# Mutating a nanobody against a Bacteroidota DUF7660 protein

The surface this nanobody covered was mostly helical, with aromatic and hydrophobic side chains (Y49, Y56, I83, Y84), an acidic D52, the amides N59 and N60, and an acidic patch near the N terminus. It belongs to a DUF7660 domain-containing protein from Bacteroidota, and the sequence may be just one domain of it.

Target: MGNNTLPEEVTDRKSFVEFCNSLRTEFNADNDSWKNNTLSTFLEALESYANDIQGYYNNNHLGINADIPTWRTFAAILRGASIYE

Starting nanobody: QVQLVESGGGLVQPGGSLRLSCAASRSISGIYDVGWYRQAPGKERESVASHTPFERPRYADSVKGRFTISRDNAKNTVYLQMNSLKPEDTAVYYCTTFRIKDGVRSWGQGTQVTVSS

Folding the sequences together gives this model.
Amino acid sequence: MGNNTLPEEVTDRKSFVEFCNSLRTEFNADNDSWKNNTLSTFLEALESYANDIQGYYNNNHLGINADIPTWRTFAAILRGASIYE
Amino acid sequence: QVQLVESGGGLVQPGGSLRLSCAASRSISGIYDVGWYRQAPGKERESVASHTPFERPRYADSVKGRFTISRDNAKNTVYLQMNSLKPEDTAVYYCTTFRIKDGVRSWGQGTQVTVSS
């Protein structure tokens, strides 16, 4: 359906904007579902997951190079930052 | 470092269903790859199902549409719902987790599933 929480579906600027809207809507409805629900903890997690995401791609055999900037990878980092420890 | 304990295996007739559980000794919330592998006698261990939060689950072609992986983070438990079971699904099923941060993969001891008339 219009579920923009799946980073693999984020392929351009328009879908990225929709994805960001979905994240905001989810957070506003139930921010306790996010482990990283303060700006400080979210930004820390964003940094950590951006650093580690190549390991996720490798372990799951996705064939994605995280050093290539794509809308999918930007969305994946934002999505993961909500819970990454 | 994570201890994993599988349960829910057993003997079942073809067409039946089983639900496997995998209890983890630590929190599995967060970005923590979970999965199920199986190994039949004399065969290599093969991936059956895997999942990372916020991604679509992945399945072996032989089980798509019949098996569903899920997790309950409040209970630190991973599940494998197995429907429409076939004799070729007979195997020891292993739960596994992979922690991205340190690259550590953990395995359970396995639970036997036998599908026979």

Numbering is sequential along each chain, not Kabat or IMGT. All structures and outcomes here were computed, and none was measured in an assay. Mutations always refer to the binder, and each mutant was compared with the baseline, the best design up to that point.

## F54L and I100T

The predicted effect of F54L with I100T was negative. In the starting binder, F54 in CDR2 lay against target R79 and I83, while I100 in CDR3 covered target D52, G55 and Y56. Both replacements offered less hydrophobic surface, but the mutant could not be placed reliably, so its contacts were unknown. The starting design remained the baseline.

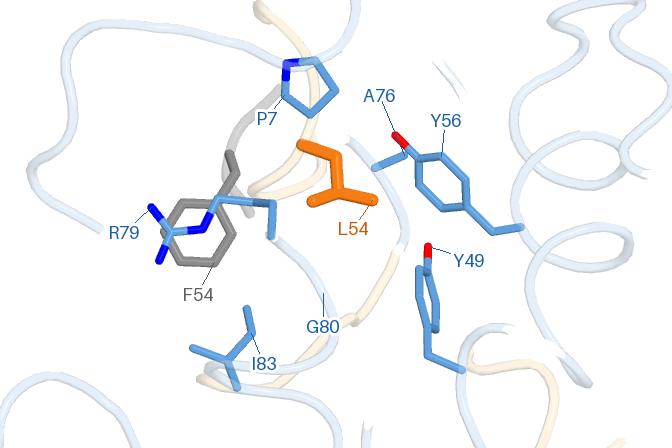
F54L near target R79, G80 and I83, with the old side chain gray, the new one orange and target residues blue. Throughout, dashed lines are the polar contacts of just the one model drawn; some don't hold up in repeat predictions, and the text doesn't count them.

## I31M and R58L

I31M with R58L was computed to be favorable. Methionine in CDR1 kept isoleucine's contacts with target Y49, G80, I83 and Y84. In CDR2, R58 had only grazed target N60 and L62, whereas leucine settled against N60, perhaps fitting better than a long, charged chain. Binder E55 traded its hydrogen bond to target Y56 for contact with P7. Both mutations were carried forward.

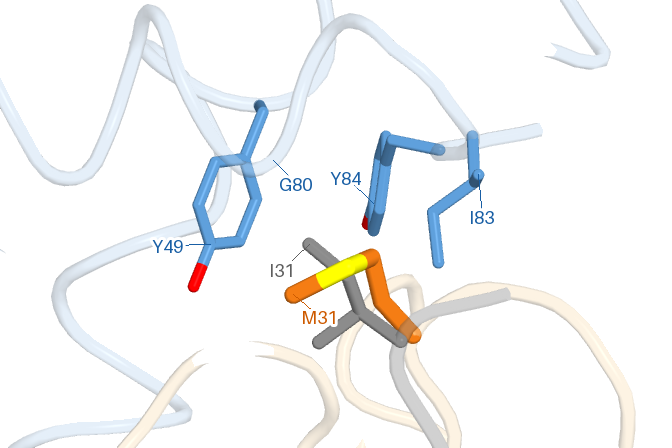
I31M among target Y49, G80, I83 and Y84.

## D33S and F98Q

For D33S with F98Q, the predicted effect was strongly negative. Binder D33 in CDR1 had hydrogen-bonded to target N59 and N60, which the shorter serine failed to do. Glutamine at CDR3 position 98 still touched N59, but binder S50 and R105 lost their hydrogen bonds to N60 and N59, respectively. The polar network around these asparagines seemed to have unraveled, and the pair was dropped.

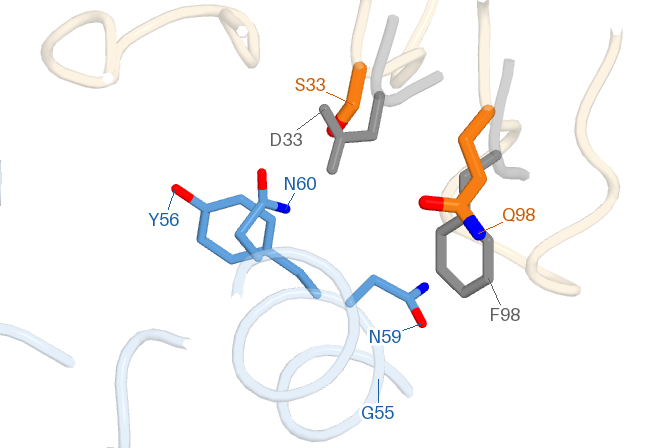
D33S and F98Q beside target Y56, N59 and N60.

## I100A and K101R

The CDR3 pair I100A and K101R had a positive predicted effect. Alanine kept contact with target D52 and Y56 and added a backbone hydrogen bond to Y56, as did binder M31. A smaller side chain may have let the loops seat more closely. Arginine preserved lysine's salt bridge to target D52 and contact with Y84, and its branched tip reached S48 and the E85 backbone. Although some CDR2 packing was lost, this became the baseline.

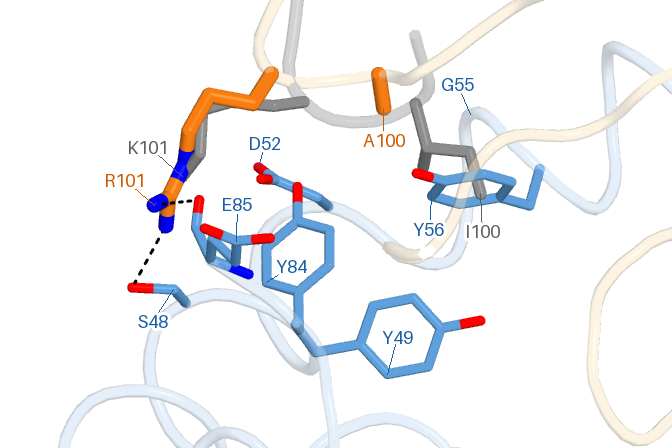
I100A and K101R with target S48, D52, Y56, Y84 and E85.

## M31Y and F98M

M31Y with F98M was computed to be highly unfavorable, and no dependable complex emerged. Binder M31 had nestled among target Y49, G80, I83 and Y84, and F98 had lain across target G55, Y56 and N59. A rigid ring might have crowded the first site, or a flexible chain covered the second poorly. Neither mutation was kept.

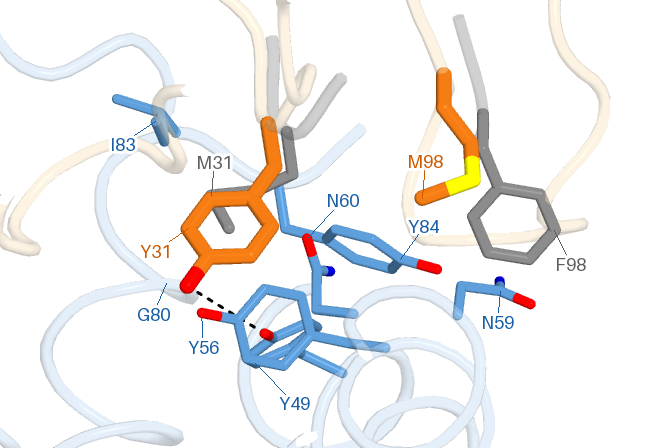
M31Y and F98M near target Y49, Y56, N59 and Y84.

## M31I and R56G

The prediction for M31I with R56G was negative. Isoleucine retained the backbone bond to target Y56 and contact with Y84, but lost Y49, G80 and I83. Glycine in CDR2 gave up arginine's salt bridges to target E8 and E9, plausibly releasing that edge of the interface. Binder F54 also shifted from target R79 toward Y49 and Y84. The baseline stood.

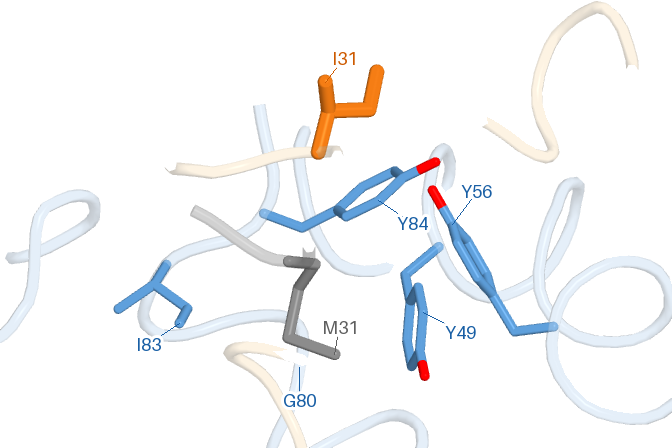
M31I with target Y49, Y56, G80, I83 and Y84.

## M31I and F98S

Pairing M31I with F98S gave a large negative predicted effect and left the binding mode uncertain. Serine could hardly replace a phenyl ring spanning target G55, Y56 and N59. Since isoleucine at binder position 31 had been tolerated in the starting design, F98S was the likelier cause, though it was not isolated. Both were discarded.

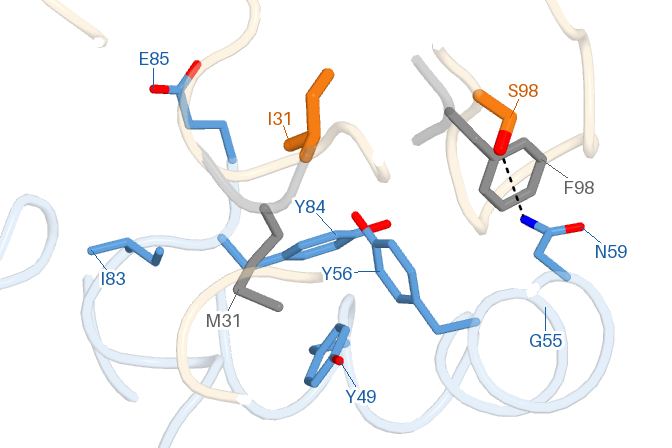
M31I and F98S near target Y49, G55, Y56, N59 and Y84.

## S29R and R99H

S29R with R99H came out favorable in the computation. In CDR3, R99 had only brushed target Y56, Y84 and E85, while histidine rested against Y84, a reasonable partner for a compact ring. In CDR1, arginine lost serine's hydrogen bond to target K35 and merely skimmed I83, so its contacts explained no gain. Both joined the baseline.

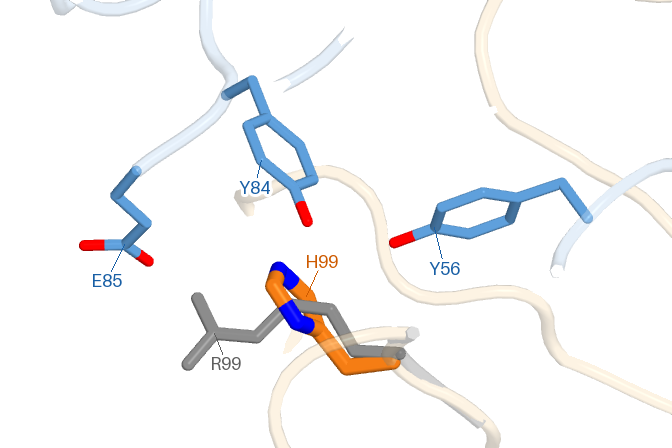
R99H beside target Y56, Y84 and E85.

## R56T and A100I

The computed effect of R56T with A100I was strongly unfavorable, with no trustworthy placement. Threonine could not form arginine's salt bridges to target E8 and E9. Isoleucine restored bulk against target D52 and Y56, although the starting design had accommodated it, so crowding was only a possibility. The baseline was unchanged.

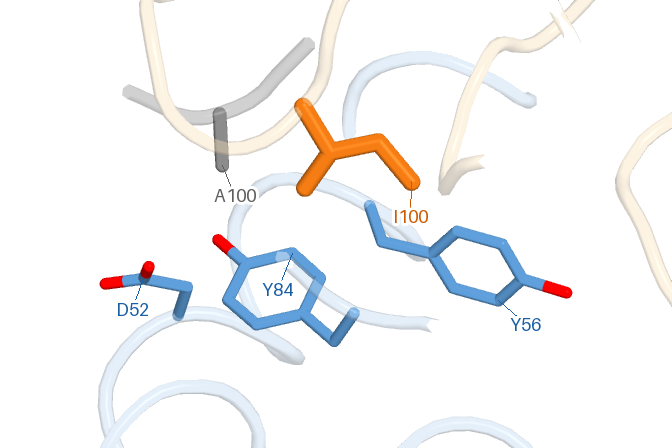
A100I near target D52, Y56 and Y84.

## F98V and R101K

F98V with R101K was predicted to have a large negative effect. Valine reached target N59 but no longer G55 or Y56. Lysine touched target D52, without arginine's contacts to S48, Y84 and E85. Binder D33 also lost its hold on target Y56 and N59, suggesting that the disruption had spread into CDR1. The mutant was set aside.

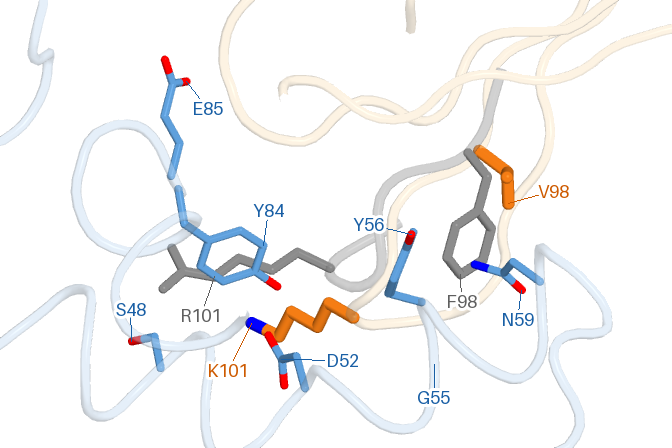
F98V and R101K with target S48, D52, Y56, N59 and Y84.

## G30S and E55Y

G30S with E55Y was computed to be very unfavorable. Serine in CDR1 gained a hydrogen bond to target E85. In CDR2, E55 had sat near the like-charged target E8 but also formed a salt bridge to R72, and tyrosine made only glancing contacts. Losing that bridge, or glycine's backbone freedom, may have outweighed the new bond. Neither change was retained.

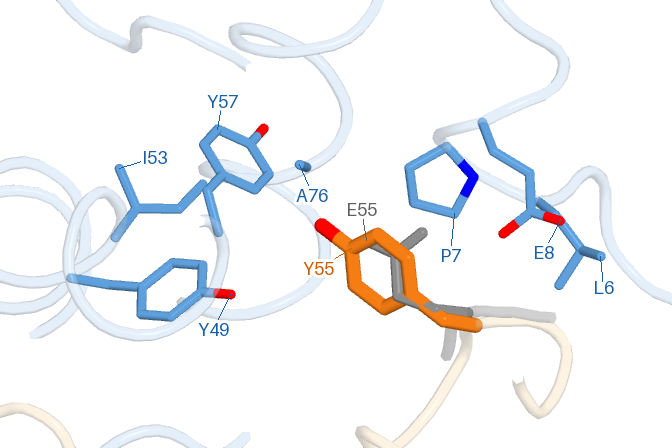
E55Y near target P7, E8, Y49 and Y57.

## M31I and L58F

The predicted effect of M31I with L58F was positive. Isoleucine made no steady target contact, but its binder neighbor Y32 now hydrogen-bonded to target Y49 and packed against Y49 and Y56, apparently taking over methionine's role. Phenylalanine lay against target N60 and H61, where leucine had met N60 and L62. Binder E55 no longer sat close to target E8, and R56 lost some packing. This became the baseline.

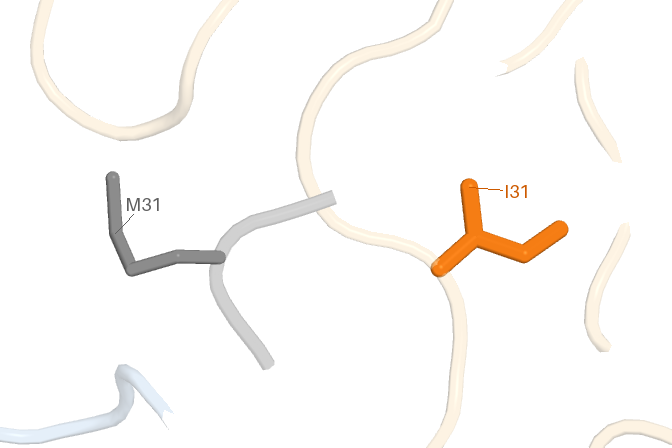
M31I with the old binder laid onto the new pose, and no target residue close enough to draw.

## D33K and F98N

D33K with F98N had a strongly negative predicted effect, and the complex could not be modelled with confidence. Lysine reversed the charge of a residue that had accepted hydrogen bonds from target N59 and N60, while asparagine removed the ring covering target G55 and Y56. Either could have been costly, and both were dropped.

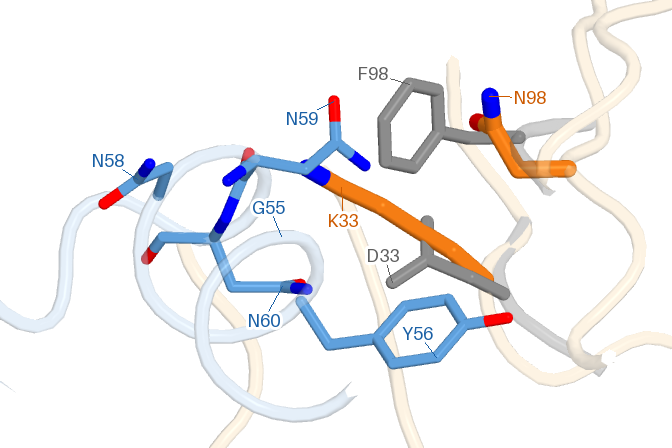
D33K and F98N laid onto the earlier design's pose, near target G55, Y56, N59 and N60.

## F98Y and A100Y

For F98Y with A100Y, the computed effect was highly unfavorable, again without a reliable pose. Position 98 gained only a hydroxyl, but binder A100 had fitted closely against target D52, G55 and Y56, where a whole ring may have had no room. The baseline stayed in place.

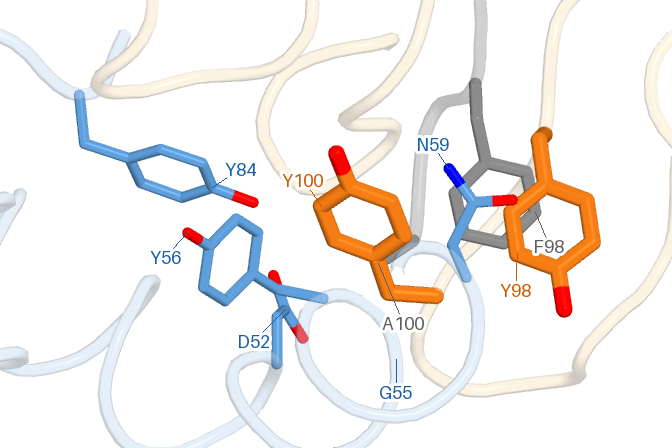
F98Y and A100Y near target D52, G55, Y56 and N59.

## P53F and F58P

The predicted effect of P53F with F58P was large and negative, leaving no credible complex to inspect. Binder P53 had touched target I83, and F58 had covered target N60 and H61. Removing one proline and adding another could have reshaped CDR2, besides disturbing those contacts. The pair was not kept.

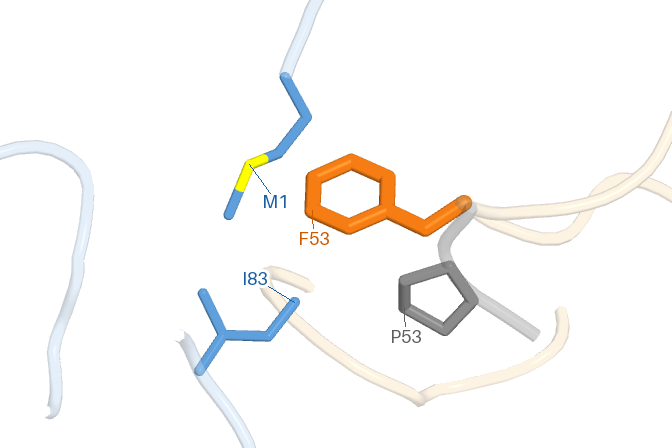
P53F near target M1 and I83.

## F54L and R105Y

F54L with R105Y was computed to be strongly unfavorable. Leucine kept target R79 and I83 but lost G80, and binder H51 lost its backbone bond to target N60. Tyrosine in CDR3 preserved arginine's hydrogen bond to target N59 and added packing there. These modest changes did not fully explain so large a drop, and the mutant was discarded.

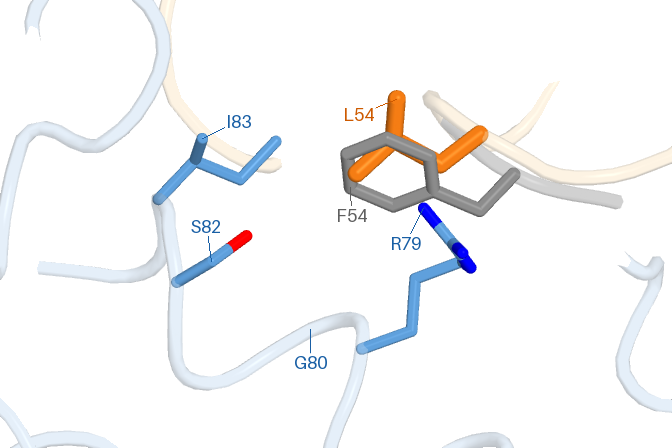
F54L beside target R79, G80, S82 and I83.

## F58Y and F98Y

The predicted effect of F58Y with F98Y was about neutral. Binder Y58 kept contact with target N60 and H61, and Y98 kept target Y56 and N59 while losing G55. Both sites seemed to tolerate a hydroxyl, which pointed to A100Y as the likelier problem when it accompanied F98Y. The baseline was retained.

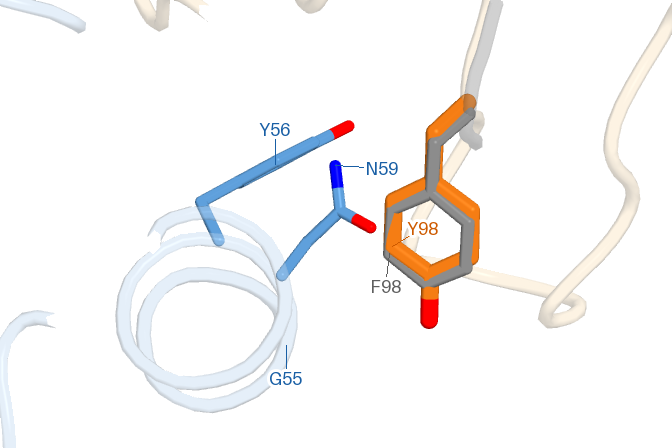
F98Y against target G55, Y56 and N59.

## What the target wanted from a binder

The best design carried S29R, R58F, R99H, I100A and K101R, with position 31 back to isoleucine. Its predicted interface was confident and far better than the starting one.

Final nanobody: QVQLVESGGGLVQPGGSLRLSCAASRSIRGIYDVGWYRQAPGKERESVASHTPFERPFYADSVKGRFTISRDNAKNTVYLQMNSLKPEDTAVYYCTTFHARDGVRSWGQGTQVTVSS

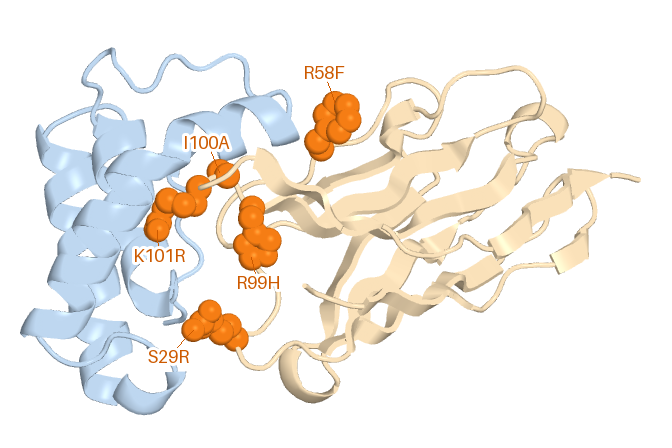
The final complex, with the target pale blue, the binder pale orange and side chains differing from the start as orange spheres.

Because mutations came in pairs, individual preferences were inferences. The predictions favored aromatic cover from the binder: Y32 against target Y49, Y56, I83 and Y84, F54 over target R79, G80 and I83, and phenylalanine or tyrosine at 58 and 98, beside target N60 and Y56, respectively. They also favored a small alanine at binder position 100, next to target G55 and Y56.

Around that core, the models favored binder D33 bonding to target N59 and N60, supported by binder S50, H51, T52 and R105. Complementary charges completed the site, with binder R101, R56 and E55 facing target D52, E8 and R72, respectively.

The predictions argued against a nonaromatic residue at binder position 98, leucine at 54, a bulky ring at 100, rearranged prolines in CDR2, and removing the charged partners at 33, 55 or 56.